# Nanobody Variants Against a Bacterial DUF4180 Protein

The target is a bacterial DUF4180 domain-containing protein.

Target sequence: MTDGTDTTGGTAGTDRAEHIGGTTVLFCAAEGPLIRGTQDALDVIGAASGAGAAWAAVPAGRLHEDFFRLRTGVAGEVTQKFAQYGVGLAVVGDIGAHTATGTALRDLVREGNRGSALWFVADPDELRARLSPATGDRARP

Starting nanobody, numbered sequentially along the chain: QLQLVESGGGLVQAGGSMRLSCAASRNIAGDMVGWHRQAPGKQRELVAKIFRRYTYYADSVKGRFTISRDNTKNTVYLQMNSLKVEDTAVYYCAAFDVPRDKQYWGQGTQVTVSS

Structure prediction before any mutation:
């Protein structure tokens, strides 16, 4: 009954900050306004800033479906803001319904997960593992 | 260019209060603005910051300090209550201009808390 994180990648009722591997992560609540553009991204970035976090872990259900339809430009718009403010974005949860319908999103997921700023992870424990790797490796914010 | 000028520092007894001001030469409503402090022999540390409606406080000051802004005066404030000797430091205002990827610093104002 401790941390409030659930299997969907978000906290049940409120955002929650957690220190992981020398980095602070804001785990965003599972319920809340959908993230569809710049102003929504700035709200999450602001919340991360207010928590002293270098990463925001955002449940996939908090992202408007247009985020996952790359031709809409929403993913580009949102991820550009996170990059500009130096806040990593981790999309947490099952996105199989979205990746099943096209290769562009699958390519974004593969390329993001190879980098250091935009990750798509199945659950919070995968994120924790990426930020606290075995001896010799460190993630950077 | 952005100029930041801090004011309001001075000598105060432990348990007392003080308000710092950071006046900016332009509108800073879109900037991430913070207060940092540096005590003798220590590294500079972030004390509080404000971005849009969100605020952050270091654990050592949470509940005692409040950051706020008045966008009509291009000014950010740090209200410091229940001051402790450990709060003695030079306090710096900083603003981060995201489009230009540039941080600007004031010259600092001394706060001295006597027991």
């Amino acid at each position: 009954m401790t941390d409030g994180t659930d299997t969907t990648g978000g906290t049940a009722g409120t955002d929650r900050a957690e220190h992981i591997g020398g980095t602070t992560v804001l785990f965003c609540a599972a319920e809340g306004p959908l993230i569809r553009g710049t102003q929504d991204a700035l709200d999450v970035i602001g919340a991360a800033s207010g928590a002293g976090a270098a990463w925001a872990a955002v449940p996939a259900g908090r992202l408007h479906e247009d985020f996952f339809r790359l031709r809409t430009g929403v993913a580009g718009e949102v991820t550009q803001k996170f990059a500009q403010y130096g806040v990593g974005l981790a999309v947490v949860g099952d996105i199989g319904a979205h990746t099943a319908t096209g290769t562009a999103l699958r390519d974004l997921v593969r390329e993001g997960n190879r980098g250091s700023a935009l990750w798509f992870v199945a659950d919070p424990d995968e994120l924790r593992a990426r930020l606290s790797p075995a001896t010799g490796d460190r993630a950077r914010p | 260019q952005l100029q930041l000028v801090e004011s309001g520092g001075g000598l105060v007894q432990a348990g007392g209060s003080m308000r710092l001001s950071c006046a900016a030469s332009r509108n800073i409503a879109g900037d991430m603005v913070g207060w940092h402090r540096q005590a003798p022999g220590k590294q500079r540390e972030l004390v509080a910051k404000i971005f849009r409606r969100y605020t952050y406080y270091a654990d050592s000051v949470k509940g005692r300090f409040t950051i706020s802004r008045d966008n009509t005066k291009n000014t950010v404030y740090l209200q410091m209550n229940s001051l402790k000797v450990e709060d003695t430091a030079v306090y710096y205002c900083a603003a981060f201009d995201v489009p230009r990827d540039k941080q600007y610093w004031g010259q600092g104002t001394q706060v001295t808390v006597s027991s």

All structures and binding outcomes described here are computed predictions, not measurements.

## CDR2 and the target surface from Gln39 to Gly52

The starting design is the first reference. Its Phe51 rests against target Leu42, Gly46 and Tyr85. Its Arg52 hydrogen-bonds to target Gln39, touches Leu42 and forms a salt bridge with Asp43. Its Tyr54 covers target Asp43, Gly46 and Ala47 and hydrogen-bonds to the Asp43 backbone. Where does the p.Phe51Asn/p.Arg52Gln/p.Tyr54His variant land relative to the reference?

Prediction: Below it, with no reliable binding pose. Losing aromatic surface and a positive charge probably hurts, but the three replacements cannot be judged separately.

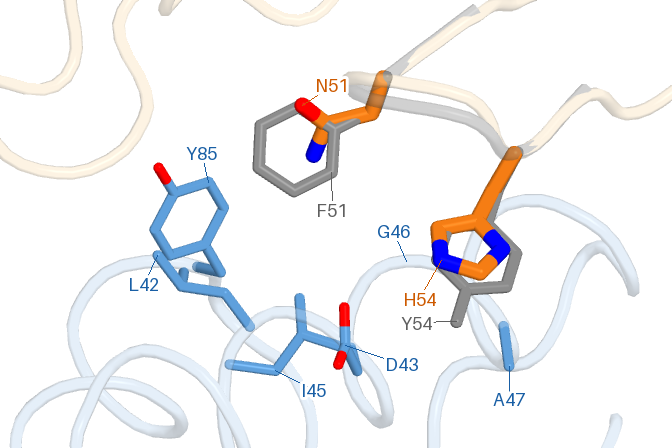
Binder replacements p.Tyr54His and p.Phe51Asn are overlaid on the reference pose, with old side chains gray, new ones orange, and target Leu42, Asp43, Gly46 and Tyr85 blue. The close-ups each come from a single predicted structure, whose polar contacts are dashed; the discussion ignores those that don't recur across predictions.

Binder Tyr56 lies across target Gly50, Ala51 and Gly52, where a helix gives way to a loop. Is p.Tyr56Leu expected to increase affinity?

Prediction: Yes, an increase is expected, and this variant becomes the reference. Leu56 touches only target Gly50, and the pose shifts. Binder Tyr54 gains a hydrogen bond to target Asp43, while binder Arg52 loses its salt bridge and binder Lys49 its packing against target Ser49. The benefit may come from the repositioning more than from leucine's own contact.

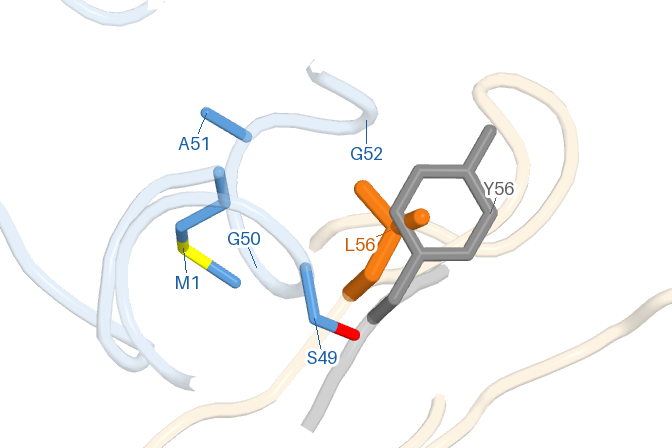
The p.Tyr56Leu replacement appears beside target Ser49, Gly50, Ala51 and Gly52.

## CDR3 at the edge of the interface

Binder Pro99 makes no lasting contact with the target. How would p.Pro99Asp change the binder's engagement?

Prediction: It greatly strengthens modelled engagement, so Asp99 joins Leu56 in the reference. Asp99 has no lasting target contact either. Binder Lys49 settles against target Ser49 again, and binder Tyr54 loses its bond to the target Asp43 backbone. These contacts do not explain so large a gain, though altered loop flexibility or charge might.

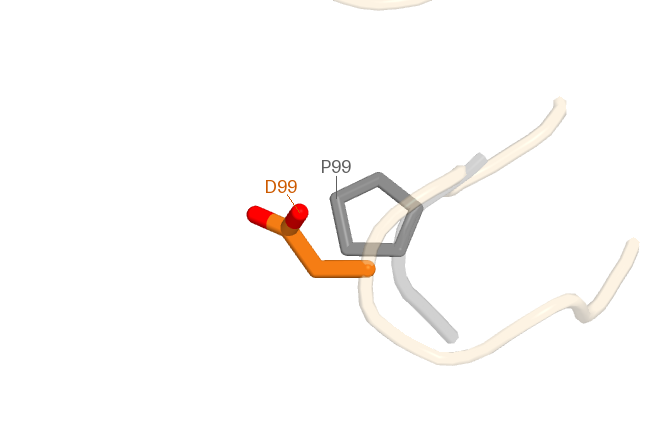
The p.Pro99Asp replacement is shown with no target residue close enough to draw.

## The CDR2 side chains facing the helices

Binder Phe51 now contacts target Gly46 and Tyr85. If p.Phe51Leu were the only difference from the reference, would binding remain the same?

Prediction: No, it is expected to decrease sharply, and no dependable pose emerges. Leucine is also hydrophobic, so shape probably matters: a flat ring can cover the helix surface that glycine leaves exposed while also meeting a tyrosine.

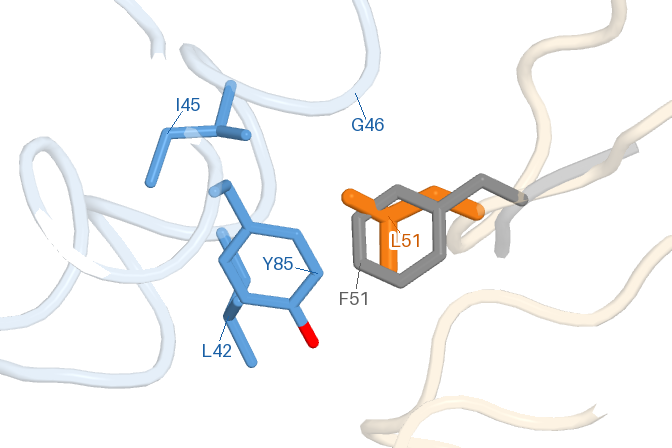
Target Leu42, Ile45, Gly46 and Tyr85 are drawn around p.Phe51Leu.

Binder Tyr54 hydrogen-bonds to target Asp43 and lies against Asp43, Gly46 and Ala47. What's the binding verdict on p.Tyr54Trp?

Prediction: Unfavorable, with weaker computed binding. Trp54 covers the same three residues but lacks the hydrogen bond. Binder Arg52 regains its salt bridge to target Asp43 and binder Leu56 reaches target Gly52, yet these do not compensate. Tyrosine's hydroxyl seems more useful here than a larger ring.

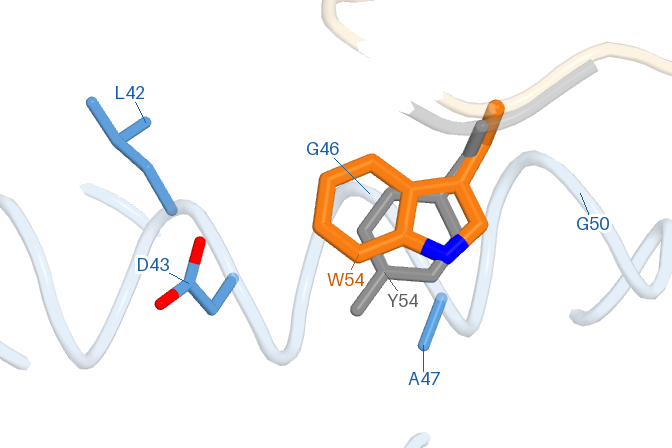
The p.Tyr54Trp replacement is shown with target Asp43, Gly46 and Ala47.

Binder Arg52 hydrogen-bonds to target Gln39 and leans on Leu42. Where does the p.Arg52Tyr variant land relative to the reference?

Prediction: Far below it, and the binder cannot be placed with confidence. A rigid ring probably cannot reproduce the way arginine runs a flexible chain past a hydrophobic residue to reach a polar partner.

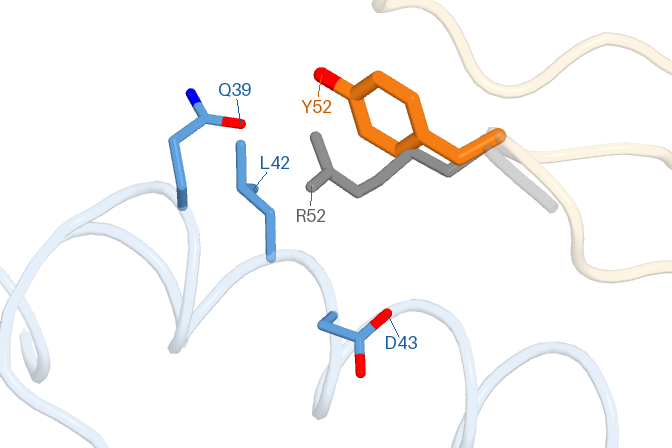
The p.Arg52Tyr variant is overlaid on the reference pose near target Gln39, Leu42 and Asp43.

## CDR1 and its neighboring loops

Binder Gly30, in CDR1, only grazes target Tyr85. Is p.Gly30Arg expected to increase affinity?

Prediction: No, a decrease is expected. Arg30 merely brushes target Gln39 and Tyr85. The loop may give up glycine's backbone freedom without gaining a useful interaction.

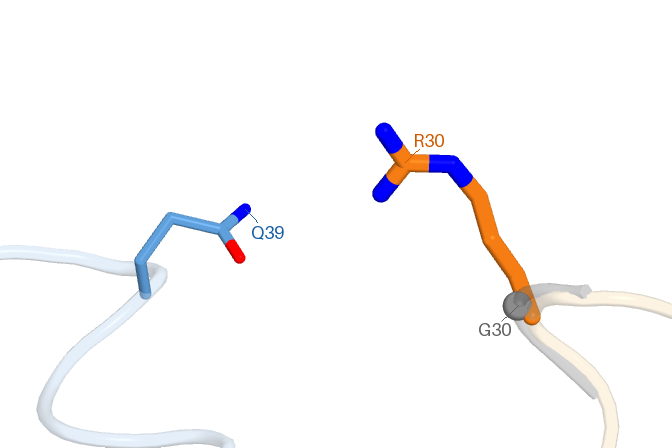
The p.Gly30Arg replacement appears with target Gln39.

Binder Phe51 meets target Gly46 and Tyr85, binder Leu56 meets target Gly50, and binder Val98, in CDR3, meets target Gln84 and Tyr85. How would p.Phe51Val/p.Leu56Ile/p.Val98Glu change engagement?

Prediction: It severely weakens modelled engagement, leaving no trustworthy pose. Removing the Phe51 ring is a plausible cause, given the result with leucine there, but either of the other replacements could contribute.

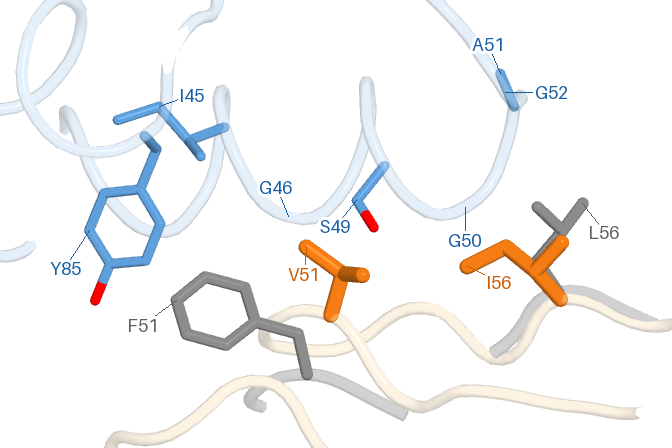
Replacements p.Phe51Val and p.Leu56Ile are overlaid on the reference pose beside target Gly46, Ser49, Gly50 and Tyr85.

The reference keeps Arg52 against target Gln39 and Leu42. If p.Arg52Ser were the only difference, would binding remain the same?

Prediction: No, a large decrease is computed, and the pose is uncertain. Serine can form hydrogen bonds but is probably too short to reach arginine's partners.

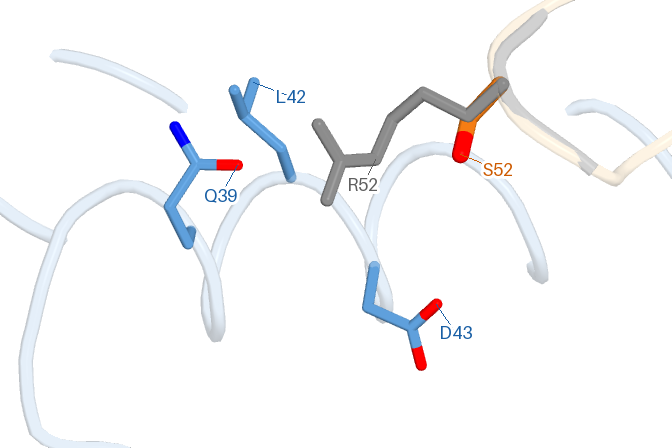
Target Gln39, Leu42 and Asp43 accompany p.Arg52Ser, superimposed on the reference pose.

Binder Met32, in CDR1, makes only glancing contact with target Ser49 and Tyr85. What's the binding verdict on p.Met32His?

Prediction: Unfavorable, with much weaker binding expected. His32 presses against both residues and hydrogen-bonds to target Ser49, so the contacts do not explain the loss. One possibility is that partly burying a polar ring costs more than the new bond returns.

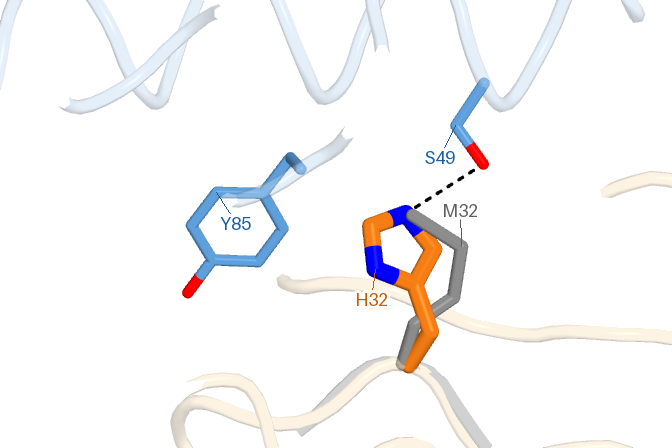
For p.Met32His, the reference binder is laid onto the variant's pose beside target Ser49 and Tyr85.

## Across CDR2 and toward CDR3

Binder Lys49 touches and hydrogen-bonds to target Ser49. Binder Arg52 engages target Gln39 and Leu42, and binder Tyr54 engages target Asp43, Gly46 and Ala47. Where does the p.Lys49Ser/p.Arg52Gly/p.Tyr54Arg variant land relative to the reference?

Prediction: Far below it, without a credible pose. Shortening two long side chains and removing a ring likely strips away much of the contact along the helix, though each replacement's share is unknown.

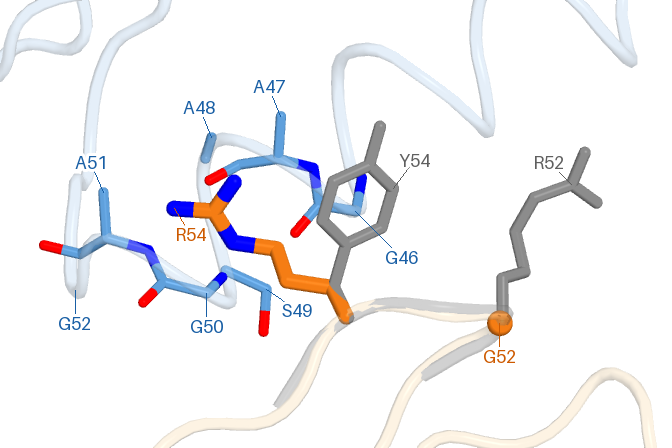
Binder replacements p.Tyr54Arg and p.Arg52Gly are overlaid on the reference pose with target Gly46 through Gly52.

Binder Arg52 reaches target Gln39 and Leu42, binder Leu56 sits on target Gly50, and binder Val98 adjoins target Gln84 and Tyr85. Is p.Arg52Gln/p.Leu56Lys/p.Val98Leu expected to increase affinity?

Prediction: No, a steep decrease is expected, and the binder finds no convincing placement. Three separate contact patches change together, so no single replacement can be blamed.

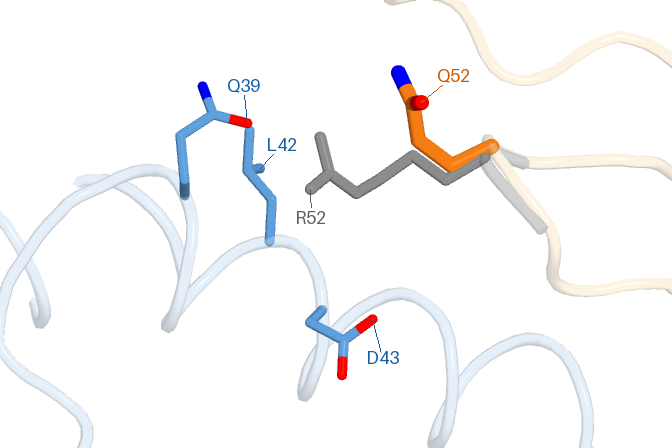
This variant's p.Arg52Gln replacement is superimposed on the reference pose near target Gln39, Leu42 and Asp43.

Binder Leu56 has target Gly50 as its packing partner. How would p.Leu56Ile alone change engagement?

Prediction: It greatly weakens computed engagement, and no reliable pose remains to show why. Isoleucine branches closer to the backbone than leucine, which may fit poorly against the end of the helix. This replacement could by itself account for the decline of the earlier combination containing it.

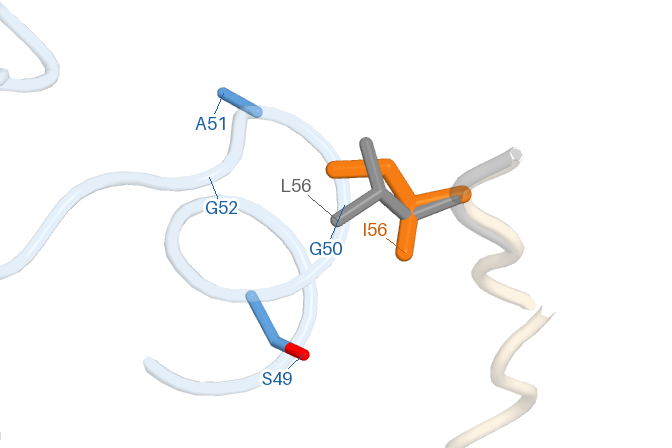
The p.Leu56Ile variant is overlaid on the reference pose beside target Ser49 through Gly52.

Binder Arg52 supplies a hydrogen bond to target Gln39 and packing against Leu42. If p.Arg52Gln were the only difference from the reference, would binding remain the same?

Prediction: No, it is predicted to fall sharply. Gln52 only skims target Leu42 and makes no bond to Gln39. The pose shifts, bringing binder Leu56 against target Gly52. Polarity alone appears insufficient, suggesting that arginine's length, charge or both matter.

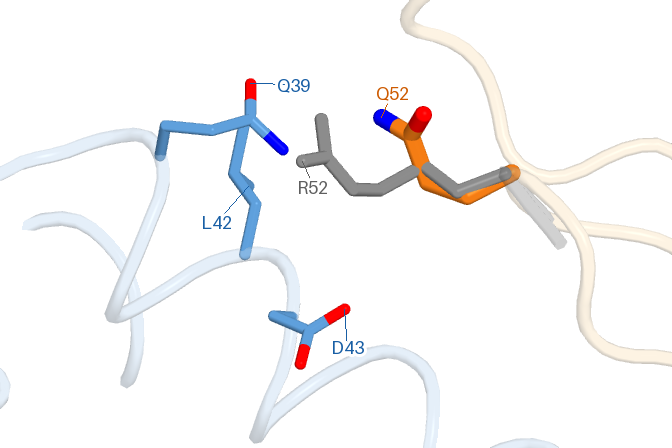
The p.Arg52Gln replacement is shown with target Gln39, Leu42 and Asp43.

Binder Thr55 lightly touches target Gly50, binder Leu56 rests on that same glycine, and binder Val98 contacts target Gln84 and Tyr85. What's the binding verdict on p.Thr55Pro/p.Leu56Tyr/p.Val98Ala?

Prediction: Favorable, with stronger modelled binding, and all three replacements enter the reference. Pro55 still only grazes target Gly50, the restored Tyr56 spans target Gly50, Ala51 and Gly52, and Ala98 keeps contact with target Tyr85. Binder Phe51 regains target Leu42, and binder Asp99 forms a salt bridge with target Lys81.

Proline may stiffen CDR2, and alanine may let CDR3 approach more closely, but neither effect is isolated. Since leucine outperforms tyrosine at position 56 in the starting design, the preference there may depend on the surrounding residues.

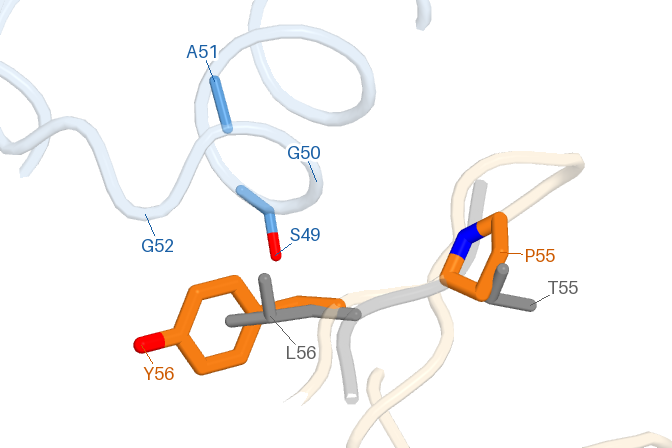
Replacements p.Leu56Tyr and p.Thr55Pro appear beside target Ser49, Gly50, Ala51 and Gly52.

In this new reference, binder Arg52 still bonds to target Gln39 and touches Leu42. Where does the p.Arg52Gly variant land?

Prediction: Far below the reference. Binder Gly52 holds no stable target contact. Binder Arg53 loses a salt bridge to target Asp43 and binder Lys49 loses its packing with target Ser49, although binder Ala98 picks up target Gln84. Arginine at position 52 may therefore support neighboring contacts as well as making its own.

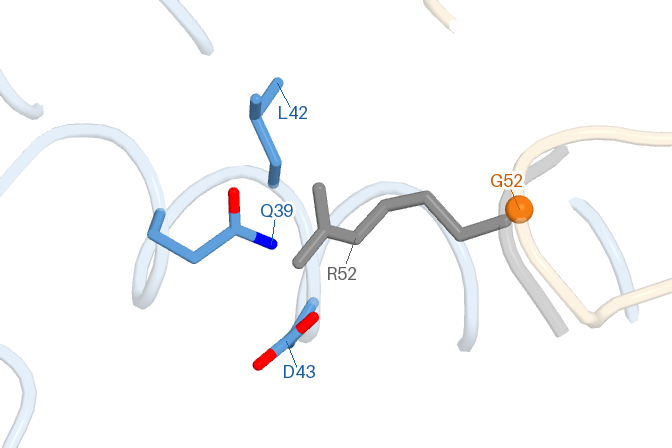
Target Gln39, Leu42 and Asp43 are drawn around p.Arg52Gly.

Binder Lys49 touches target Ser49, binder Tyr54 bonds to target Asp43 while covering Gly46 and Ala47, and binder Tyr56 covers target Gly50 through Gly52. Is p.Lys49Ser/p.Tyr54Asn/p.Tyr56Asn expected to increase affinity?

Prediction: No, a large decrease is expected, with no dependable pose. Small polar side chains probably cannot cover this glycine- and alanine-rich surface as the rings do, though the effect of losing lysine cannot be separated out.

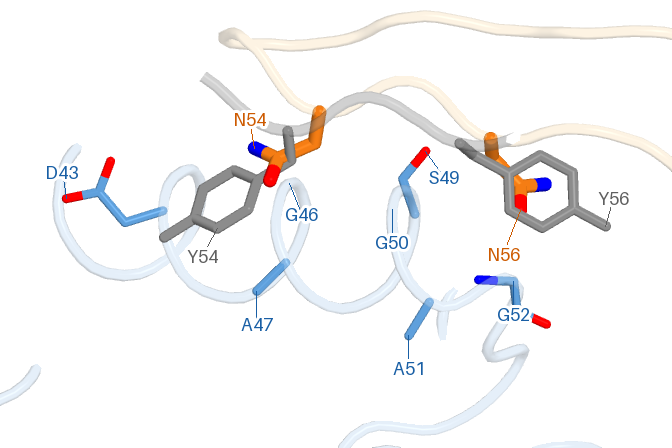
Replacements p.Tyr54Asn and p.Tyr56Asn are overlaid on the reference pose with target Asp43, Gly46, Ala47 and Ser49 through Gly52.

## The whole interface

The best design overall carries p.Thr55Pro/p.Val98Ala/p.Pro99Asp, with position 56 back to tyrosine. It is predicted to bind far better than the starting design, and its interface is modelled with confidence.

Its sequence is: QLQLVESGGGLVQAGGSMRLSCAASRNIAGDMVGWHRQAPGKQRELVAKIFRRYPYYADSVKGRFTISRDNTKNTVYLQMNSLKVEDTAVYYCAAFDADRDKQYWGQGTQVTVSS

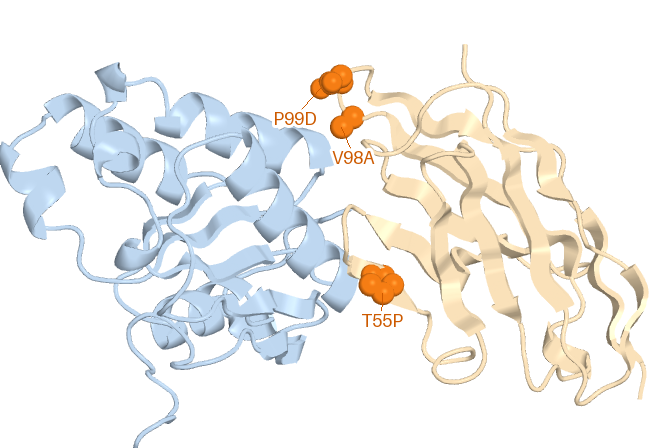
The final complex shows the target in pale blue, the binder in pale orange, and side chains that differ from the start as orange spheres.

The predictions favor a binder that lays CDR2 aromatic rings over the target's small helical residues. Binder Phe51 spans target Leu42, Gly46 and Tyr85, while binder Tyr54 covers target Gly46 and Ala47 and hydrogen-bonds to Asp43. Binder position 56, over target Gly50, accepts tyrosine or leucine, depending on context.

Long, positively charged side chains border these rings. Binder Arg52, facing target Gln39 and Leu42, is favored over every alternative tried. Binder Arg53 pairs with target Asp43 and binder Lys49 meets target Ser49, though neither is tested alone. Binder Met32, Phe96 and Ala98 give target Tyr85 nonpolar neighbors. Aspartate is strongly favored over proline at binder position 99, and it reaches target Lys81 in the design that also carries Pro55, Tyr56 and Ala98.

In the binder, the predictions argue against replacing Arg52, removing the ring at 51, or placing arginine at 30, histidine at 32, tryptophan at 54 or isoleucine at 56. Neither chemical similarity nor extra contacts is enough to make a replacement favorable against this target.